Interviewer: What is the target?

Designer: It is the HTH-type transcriptional activator mta from Pseudomonadota, or possibly one domain of it. The site is mostly helical, with phenylalanines, leucines and alanines among some polar residues.

Interviewer: The target sequence is: MMAEWYVKDLSKITWVSVQTLHHYDRIDLLKPSVCLSNGYRIYSEKDLLRLQQIIALKFFGFELSQIKALLAGSAGAIEHFSVQAKLLEQKAMTRLDALKQMLRL

The starting design, an 80-residue minibinder, is: SKEEEVKELAELLGRMAKVKNGPQFIVKYKDSDGEYYRLSVTVNGEVVELKIPTKLEPLTVILNLAIEVVRLYEEEKAAQ

Predicted starting complex, target first:
Amino acid sequence: MMAEWYVKDLSKITWVSVQTLHHYDRIDLLKPSVCLSNGYRIYSEKDLLRLQQIIALKFFGFELSQIKALLAGSAGAIEHFSVQAKLLEQKAMTRLDALKQMLRL
Amino acid sequence: SKEEEVKELAELLGRMAKVKNGPQFIVKYKDSDGEYYRLSVTVNGEVVELKIPTKLEPLTVILNLAIEVVRLYEEEKAAQ
């Protein structure tokens, strides 16, 4: 038994808006497994997994272009992760520095 | 190597996740169904462990772990 979803059902179980799912389709980040002649989109379990991967990478602050490159199998996964880890660490340091400046009042 | 890449990606994920008291570690083992990685990370005192076939690409292995890390963060947030 294979699970398949229309876009509304996928949106409901993942909490990703239908508008966002249409955008992911337009930019070739997440395309439905089947697009019916009447325009309805059907997503498979494989598509759900890919969406979950997109959500996880967005949680860590990756931009959609980076996510698309990573999931397409482009070389440099370690490089992408390294850059992102440094970026998040730099943002944390910037916030700490701002707090230190405020406390000198 | 593939195993070295998985270990390096797992360390980087841990840095991004700000995992407390939970260094990521990877143990390779074999059972009747094949060879697997056992991956773990500790998030706020809760251990996430995954059994992932070694035939998967390193990025795919790490993305499966990342999904579980995010799930734990979201569960913690909902419980507050």

How are substitutions judged?

Designer: Each round changes the template, meaning the best binder so far, and is compared with it. All structures and changes in binding are computed, not measured.

Interviewer: What happens with L59E in the first round?

Designer: It scores far below the template. Leu59, in the binder's second helix, rests against the target's Leu70 and Phe81, while the glutamate variant has no reliable pose. Burying a charge against those nonpolar groups is probably costly.

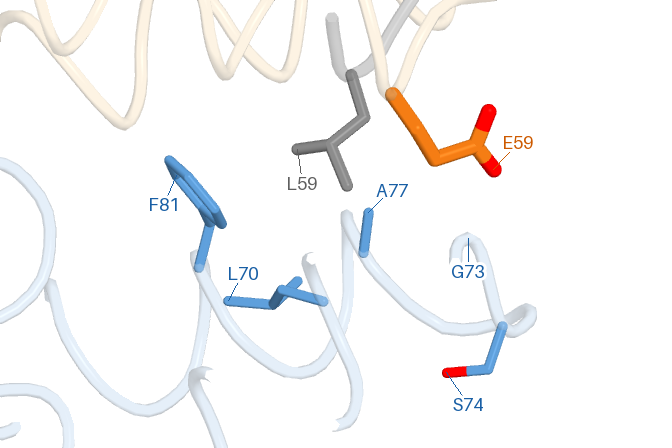
L59E is shown near target Leu70, Ala77 and Phe81, with the old side chain gray, the new one orange and target residues blue. Throughout, dashed lines are the polar contacts of just the one model drawn; the description keeps to bonds found in a majority of the models.

Interviewer: And A66M?

Designer: Predicted affinity is higher, so this becomes the template. Alanine at this second-helix position only grazes the target's Ala56 and Phe60, whereas methionine reaches its Leu57, Phe60 and Phe81. The longer, flexible side chain seems to fill hydrophobic space that alanine leaves empty.

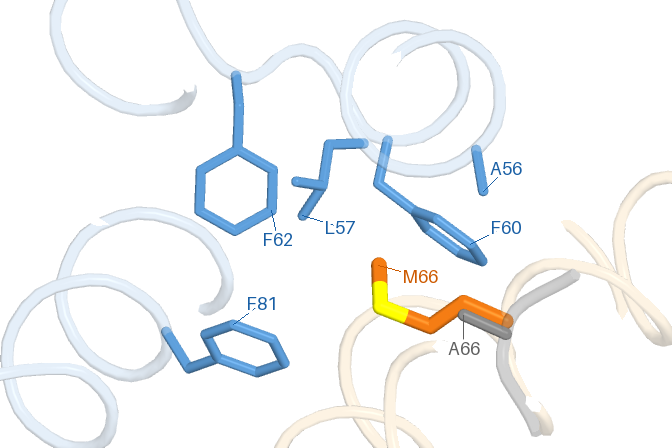
A66M is shown with target Ala56, Leu57, Phe60, Phe62 and Phe81.

Interviewer: How does N21A fare?

Designer: It scores about level and is not kept. Asn21, in the binder's first helix, has no lasting contact with the target, and alanine merely brushes target Phe59, apparently too lightly to matter.

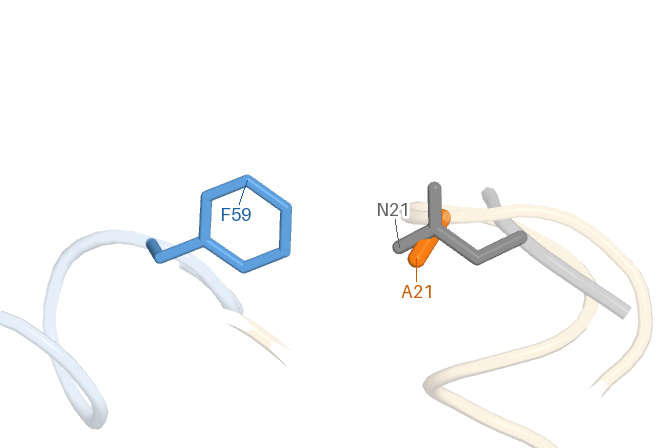
N21A is shown beside target Phe59.

Interviewer: What about I62V?

Designer: The calculation disfavors it, so isoleucine stays. Both side chains meet target Phe81 from the second helix. Valine is one carbon smaller and may fit less snugly, though the contacts show no difference.

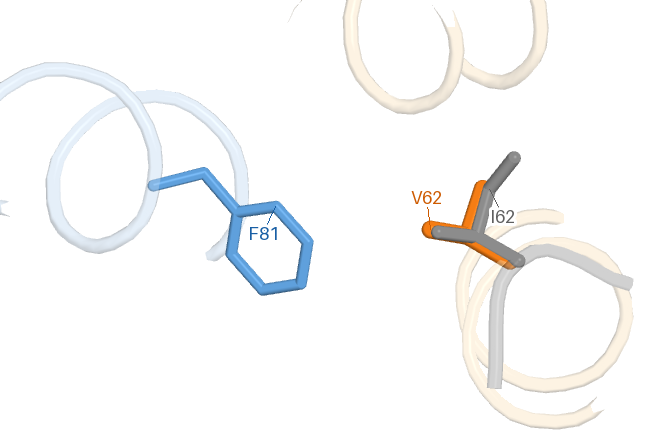
I62V is shown beside target Phe81.

Interviewer: What does L13E do?

Designer: Predicted affinity is much lower. Leu13, in the binder's first helix, lies against target Phe60, and with glutamate the binder cannot be placed confidently. A carboxylate is probably a poor partner for that aromatic ring.

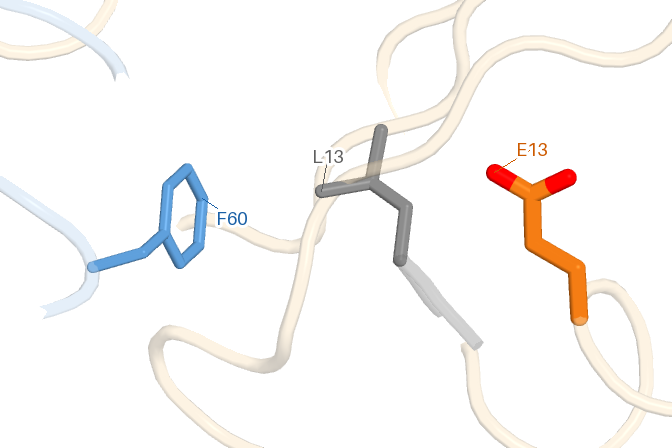
L13E is laid onto the earlier design's pose beside target Phe60.

Interviewer: And I62K?

Designer: That scores far below the template. Isoleucine's contact with target Phe81 gives way to an uncertain pose. Lysine has a long hydrocarbon stem, but its charged tip needs water or a polar partner, which this spot likely denies it.

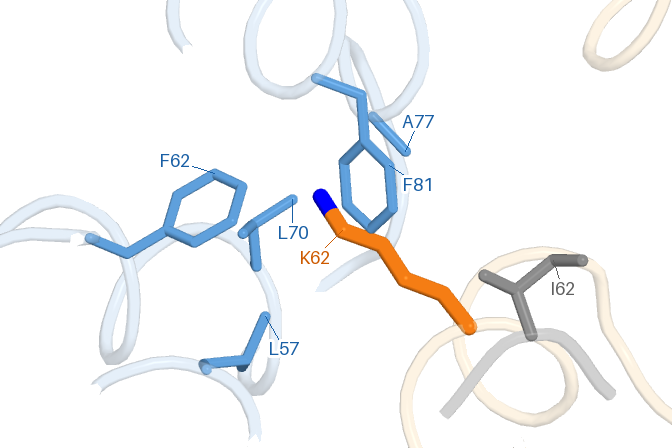
I62K is laid onto the earlier design's pose among target Leu57, Phe62, Leu70, Ala77 and Phe81.

Interviewer: How does V19N come out?

Designer: It is strongly disfavored by the calculation. Valine, in the first helix, sits against the target's Leu88 and Glu89, and asparagine leaves no dependable pose. Their sizes are similar, which suggests that polarity is the trouble, or perhaps asparagine's poor fit in helices.

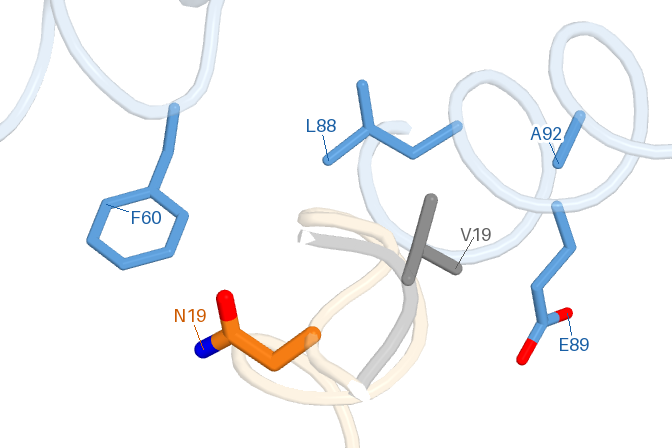
V19N is laid onto the earlier design's pose near target Phe60, Leu88, Glu89 and Ala92.

Interviewer: What about E8A?

Designer: Predicted affinity is essentially unchanged, and the template stands. Glutamate and alanine both touch target Ile78 from the first helix, so the charge here appears dispensable.

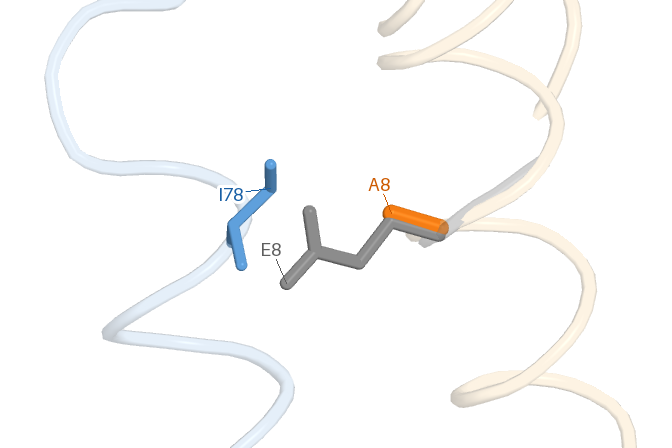
E8A is shown beside target Ile78.

Interviewer: And L12D?

Designer: It scores far lower. The binder's Leu12, also in the first helix, covers the target's Phe81 and Ser82, while the aspartate variant finds no convincing placement. A short, charged side chain presumably cannot replace that nonpolar cover.

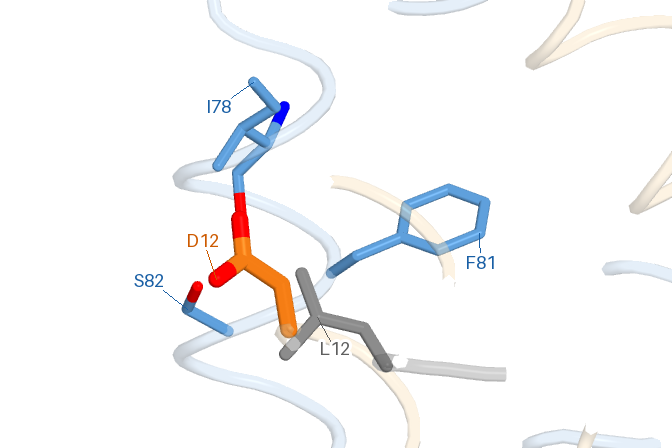
L12D is laid onto the earlier design's pose near target Ile78, Phe81 and Ser82.

Interviewer: What does E8Q give?

Designer: It ties with the template, roughly, and glutamate stays. Glutamine keeps the contact with target Ile78, as alanine does, so this position seems tolerant of changes in both size and charge.

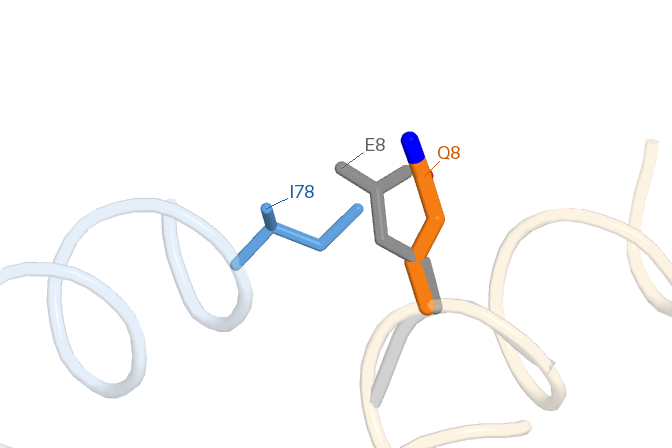
E8Q is shown beside target Ile78.

Interviewer: How about L13I?

Designer: Predicted affinity is far lower in this round. Leucine meets target Phe60, but isoleucine meets target Phe81 instead, and the binder's Leu59 loses contact with the target's Leu70 and Phe81. Branching closer to the backbone may shift how this template sits.

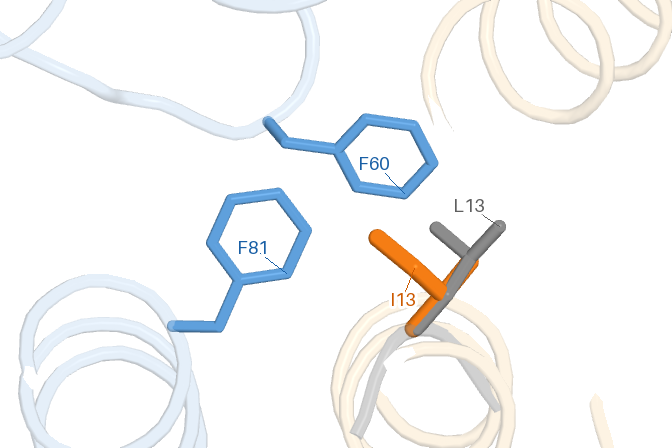
L13I is shown with target Phe60 and Phe81.

Interviewer: And E5W?

Designer: The calculation heavily disfavors it. Tryptophan touches target Ile78 from the first helix, as glutamate does, but binder Leu59 again parts from the target's Leu70 and Phe81. The bulky ring may displace the binder, so adding hydrophobic surface is no guarantee of a gain.

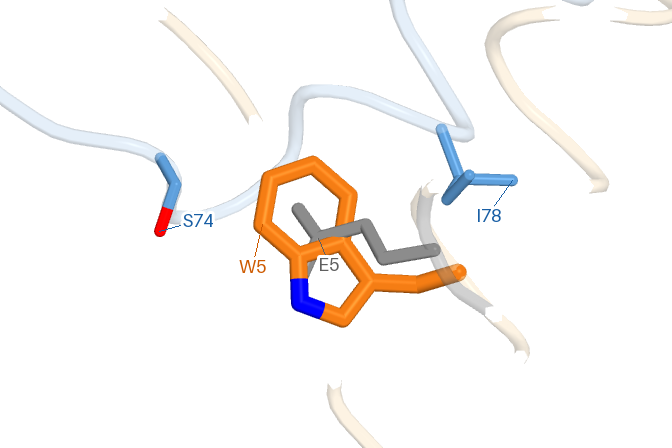
E5W is shown with target Ser74 and Ile78.

Interviewer: What happens with Q24E?

Designer: It scores far above the template and is carried forward alongside A66M. Neither glutamine nor glutamate in this binder loop makes a persistent target contact, so the contacts do not explain the gain. Longer-range electrostatics or an effect on the loop's shape are only guesses.

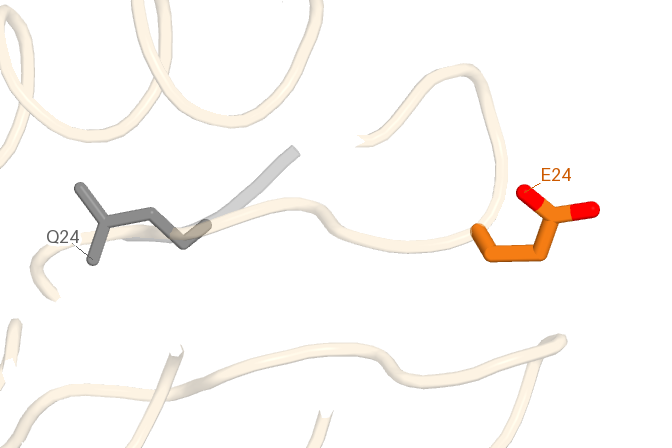
Q24E is shown with the old binder laid onto the new pose and no target residue close enough to draw.

Interviewer: How does L63A fare?

Designer: Predicted affinity is much lower. Leucine, in the second helix, spans the target's Gln53 and Leu57. Alanine keeps only the first of these, and binder Leu59 loses touch with target Ala77. Shortening the side chain probably leaves a gap in the hydrophobic interface.

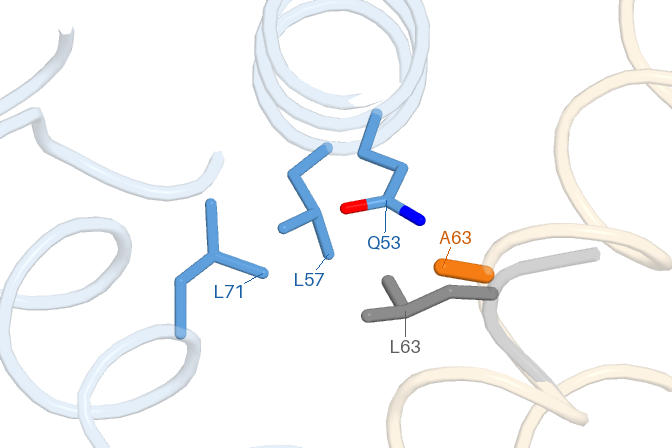
L63A is shown with target Gln53, Leu57 and Leu71.

Interviewer: What about R71N?

Designer: It is neither favored nor disfavored, so arginine remains. Neither residue at this second-helix position engages the target consistently, which fits the result.

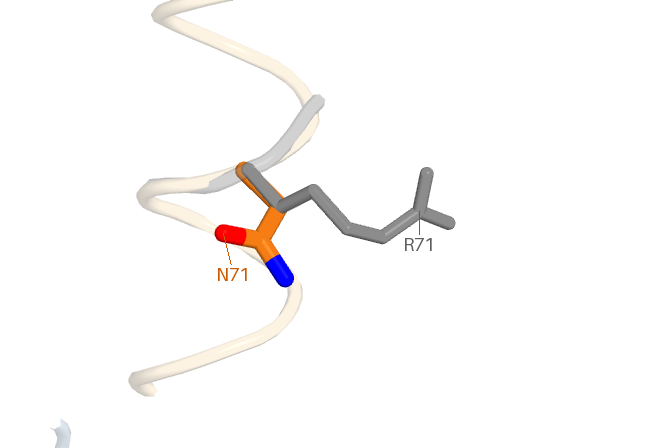
R71N is shown with no target residue near enough to draw.

Interviewer: And L12E?

Designer: It scores far below the template. Here leucine contacts the target's Ile78, Phe81 and Ser82, and glutamate retains only the last two. With both acidic replacements disfavored, the position appears to need a nonpolar side chain.

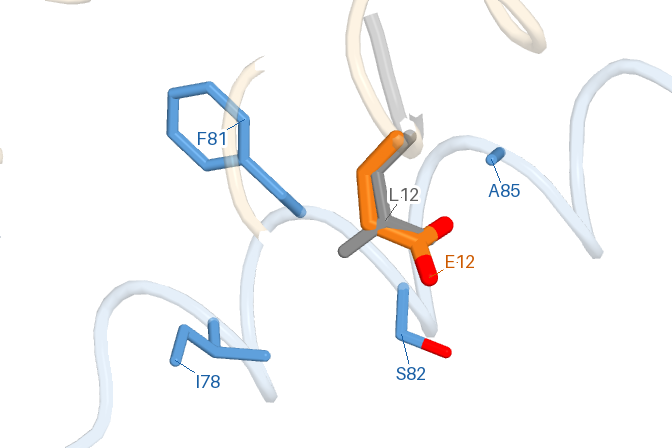
L12E is shown with target Ile78, Phe81, Ser82 and Ala85.

Interviewer: What does I62V do on the current template?

Designer: Predicted affinity is about the same, and isoleucine is retained. Both residues still touch target Phe81. Valine scores lower without Q24E and level with it, so its cost may depend on the background or reflect variability in the prediction.

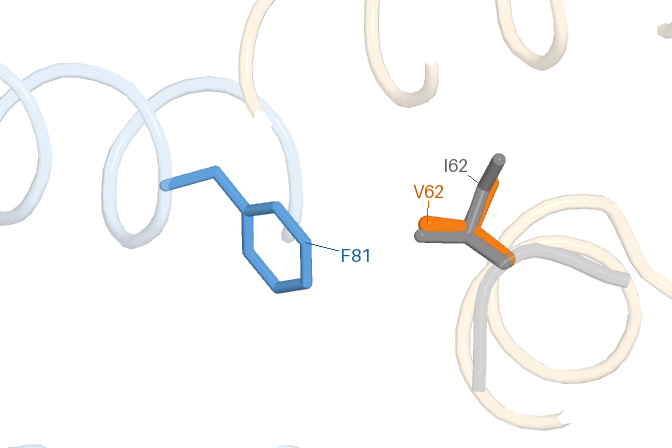
I62V is shown next to target Phe81.

Interviewer: How about K30V?

Designer: It scores on a par with the template and is not adopted. The position lies in the binder's first strand, where neither lysine nor valine has a regular partner on the target.

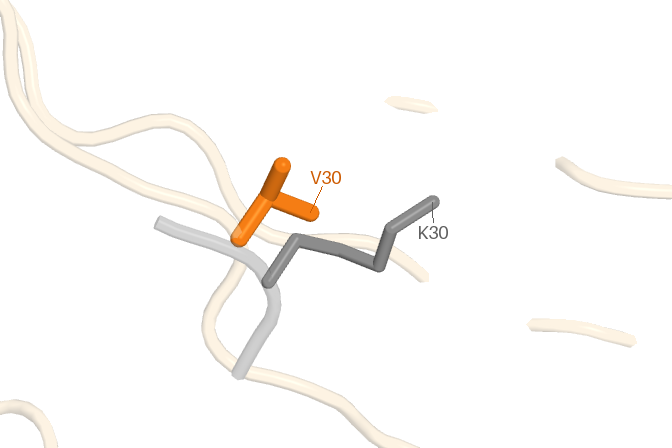
K30V is shown with no target residue within drawing distance.

Interviewer: And L13I on the current template?

Designer: This time the calculation has no real preference, and leucine stays. The contact again moves from target Phe60 to Phe81, but binder Leu59 loses only target Leu70 and keeps target Phe81. That smaller disturbance might explain the milder outcome.

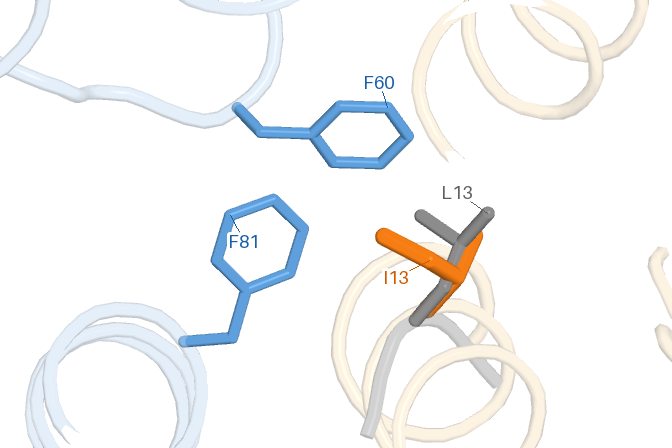
L13I is shown next to target Phe60 and Phe81.

Interviewer: Which design is best overall?

Designer: A66M/Q24E, which scores far above the start and has a confidently predicted interface. Its sequence is: SKEEEVKELAELLGRMAKVKNGPEFIVKYKDSDGEYYRLSVTVNGEVVELKIPTKLEPLTVILNLMIEVVRLYEEEKAAQ

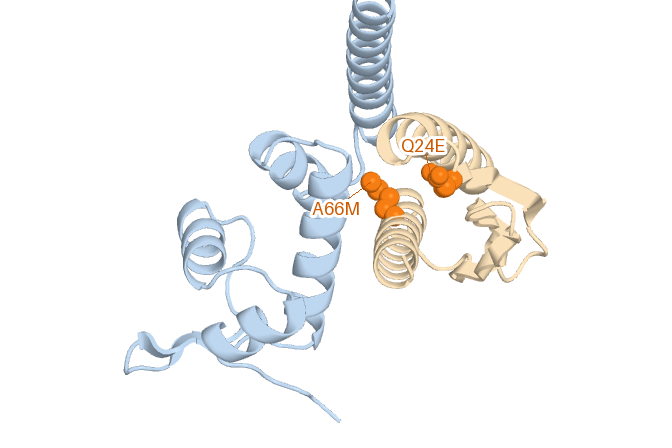
The final complex is shown with the target pale blue, the binder pale orange and the A66M/Q24E side chains as orange spheres.

Interviewer: So what does this target want from a binder?

Designer: The predictions favor two helices laying nonpolar side chains around the target's Phe60 and Phe81. In the binder's first helix, that means Leu12, Leu13 and Val19. In its second, it means Leu59, Ile62, Leu63 and a side chain with methionine's reach at position 66. Away from the interface, glutamate is favored at binder position 24, for unclear reasons.

Other modelled contacts are untested by substitution. Binder Leu9 and Met16 add to the cluster around target Phe81, binder Ile67 meets target Gln52 and Gln53, and binder Val70 and Tyr73 lie against target Phe59. Binder Arg15 forms a salt bridge with target Glu89, and binder Lys20 hydrogen-bonds to the backbone of target Phe59.

Binder positions 8, 21, 30 and 71 tolerate the substitutions tried, while I62V and L13I are neutral at best. The predictions favor avoiding charge at binder positions 12, 13, 59 and 62, asparagine at 19, truncation to alanine at 63 and the bulk of tryptophan at 5.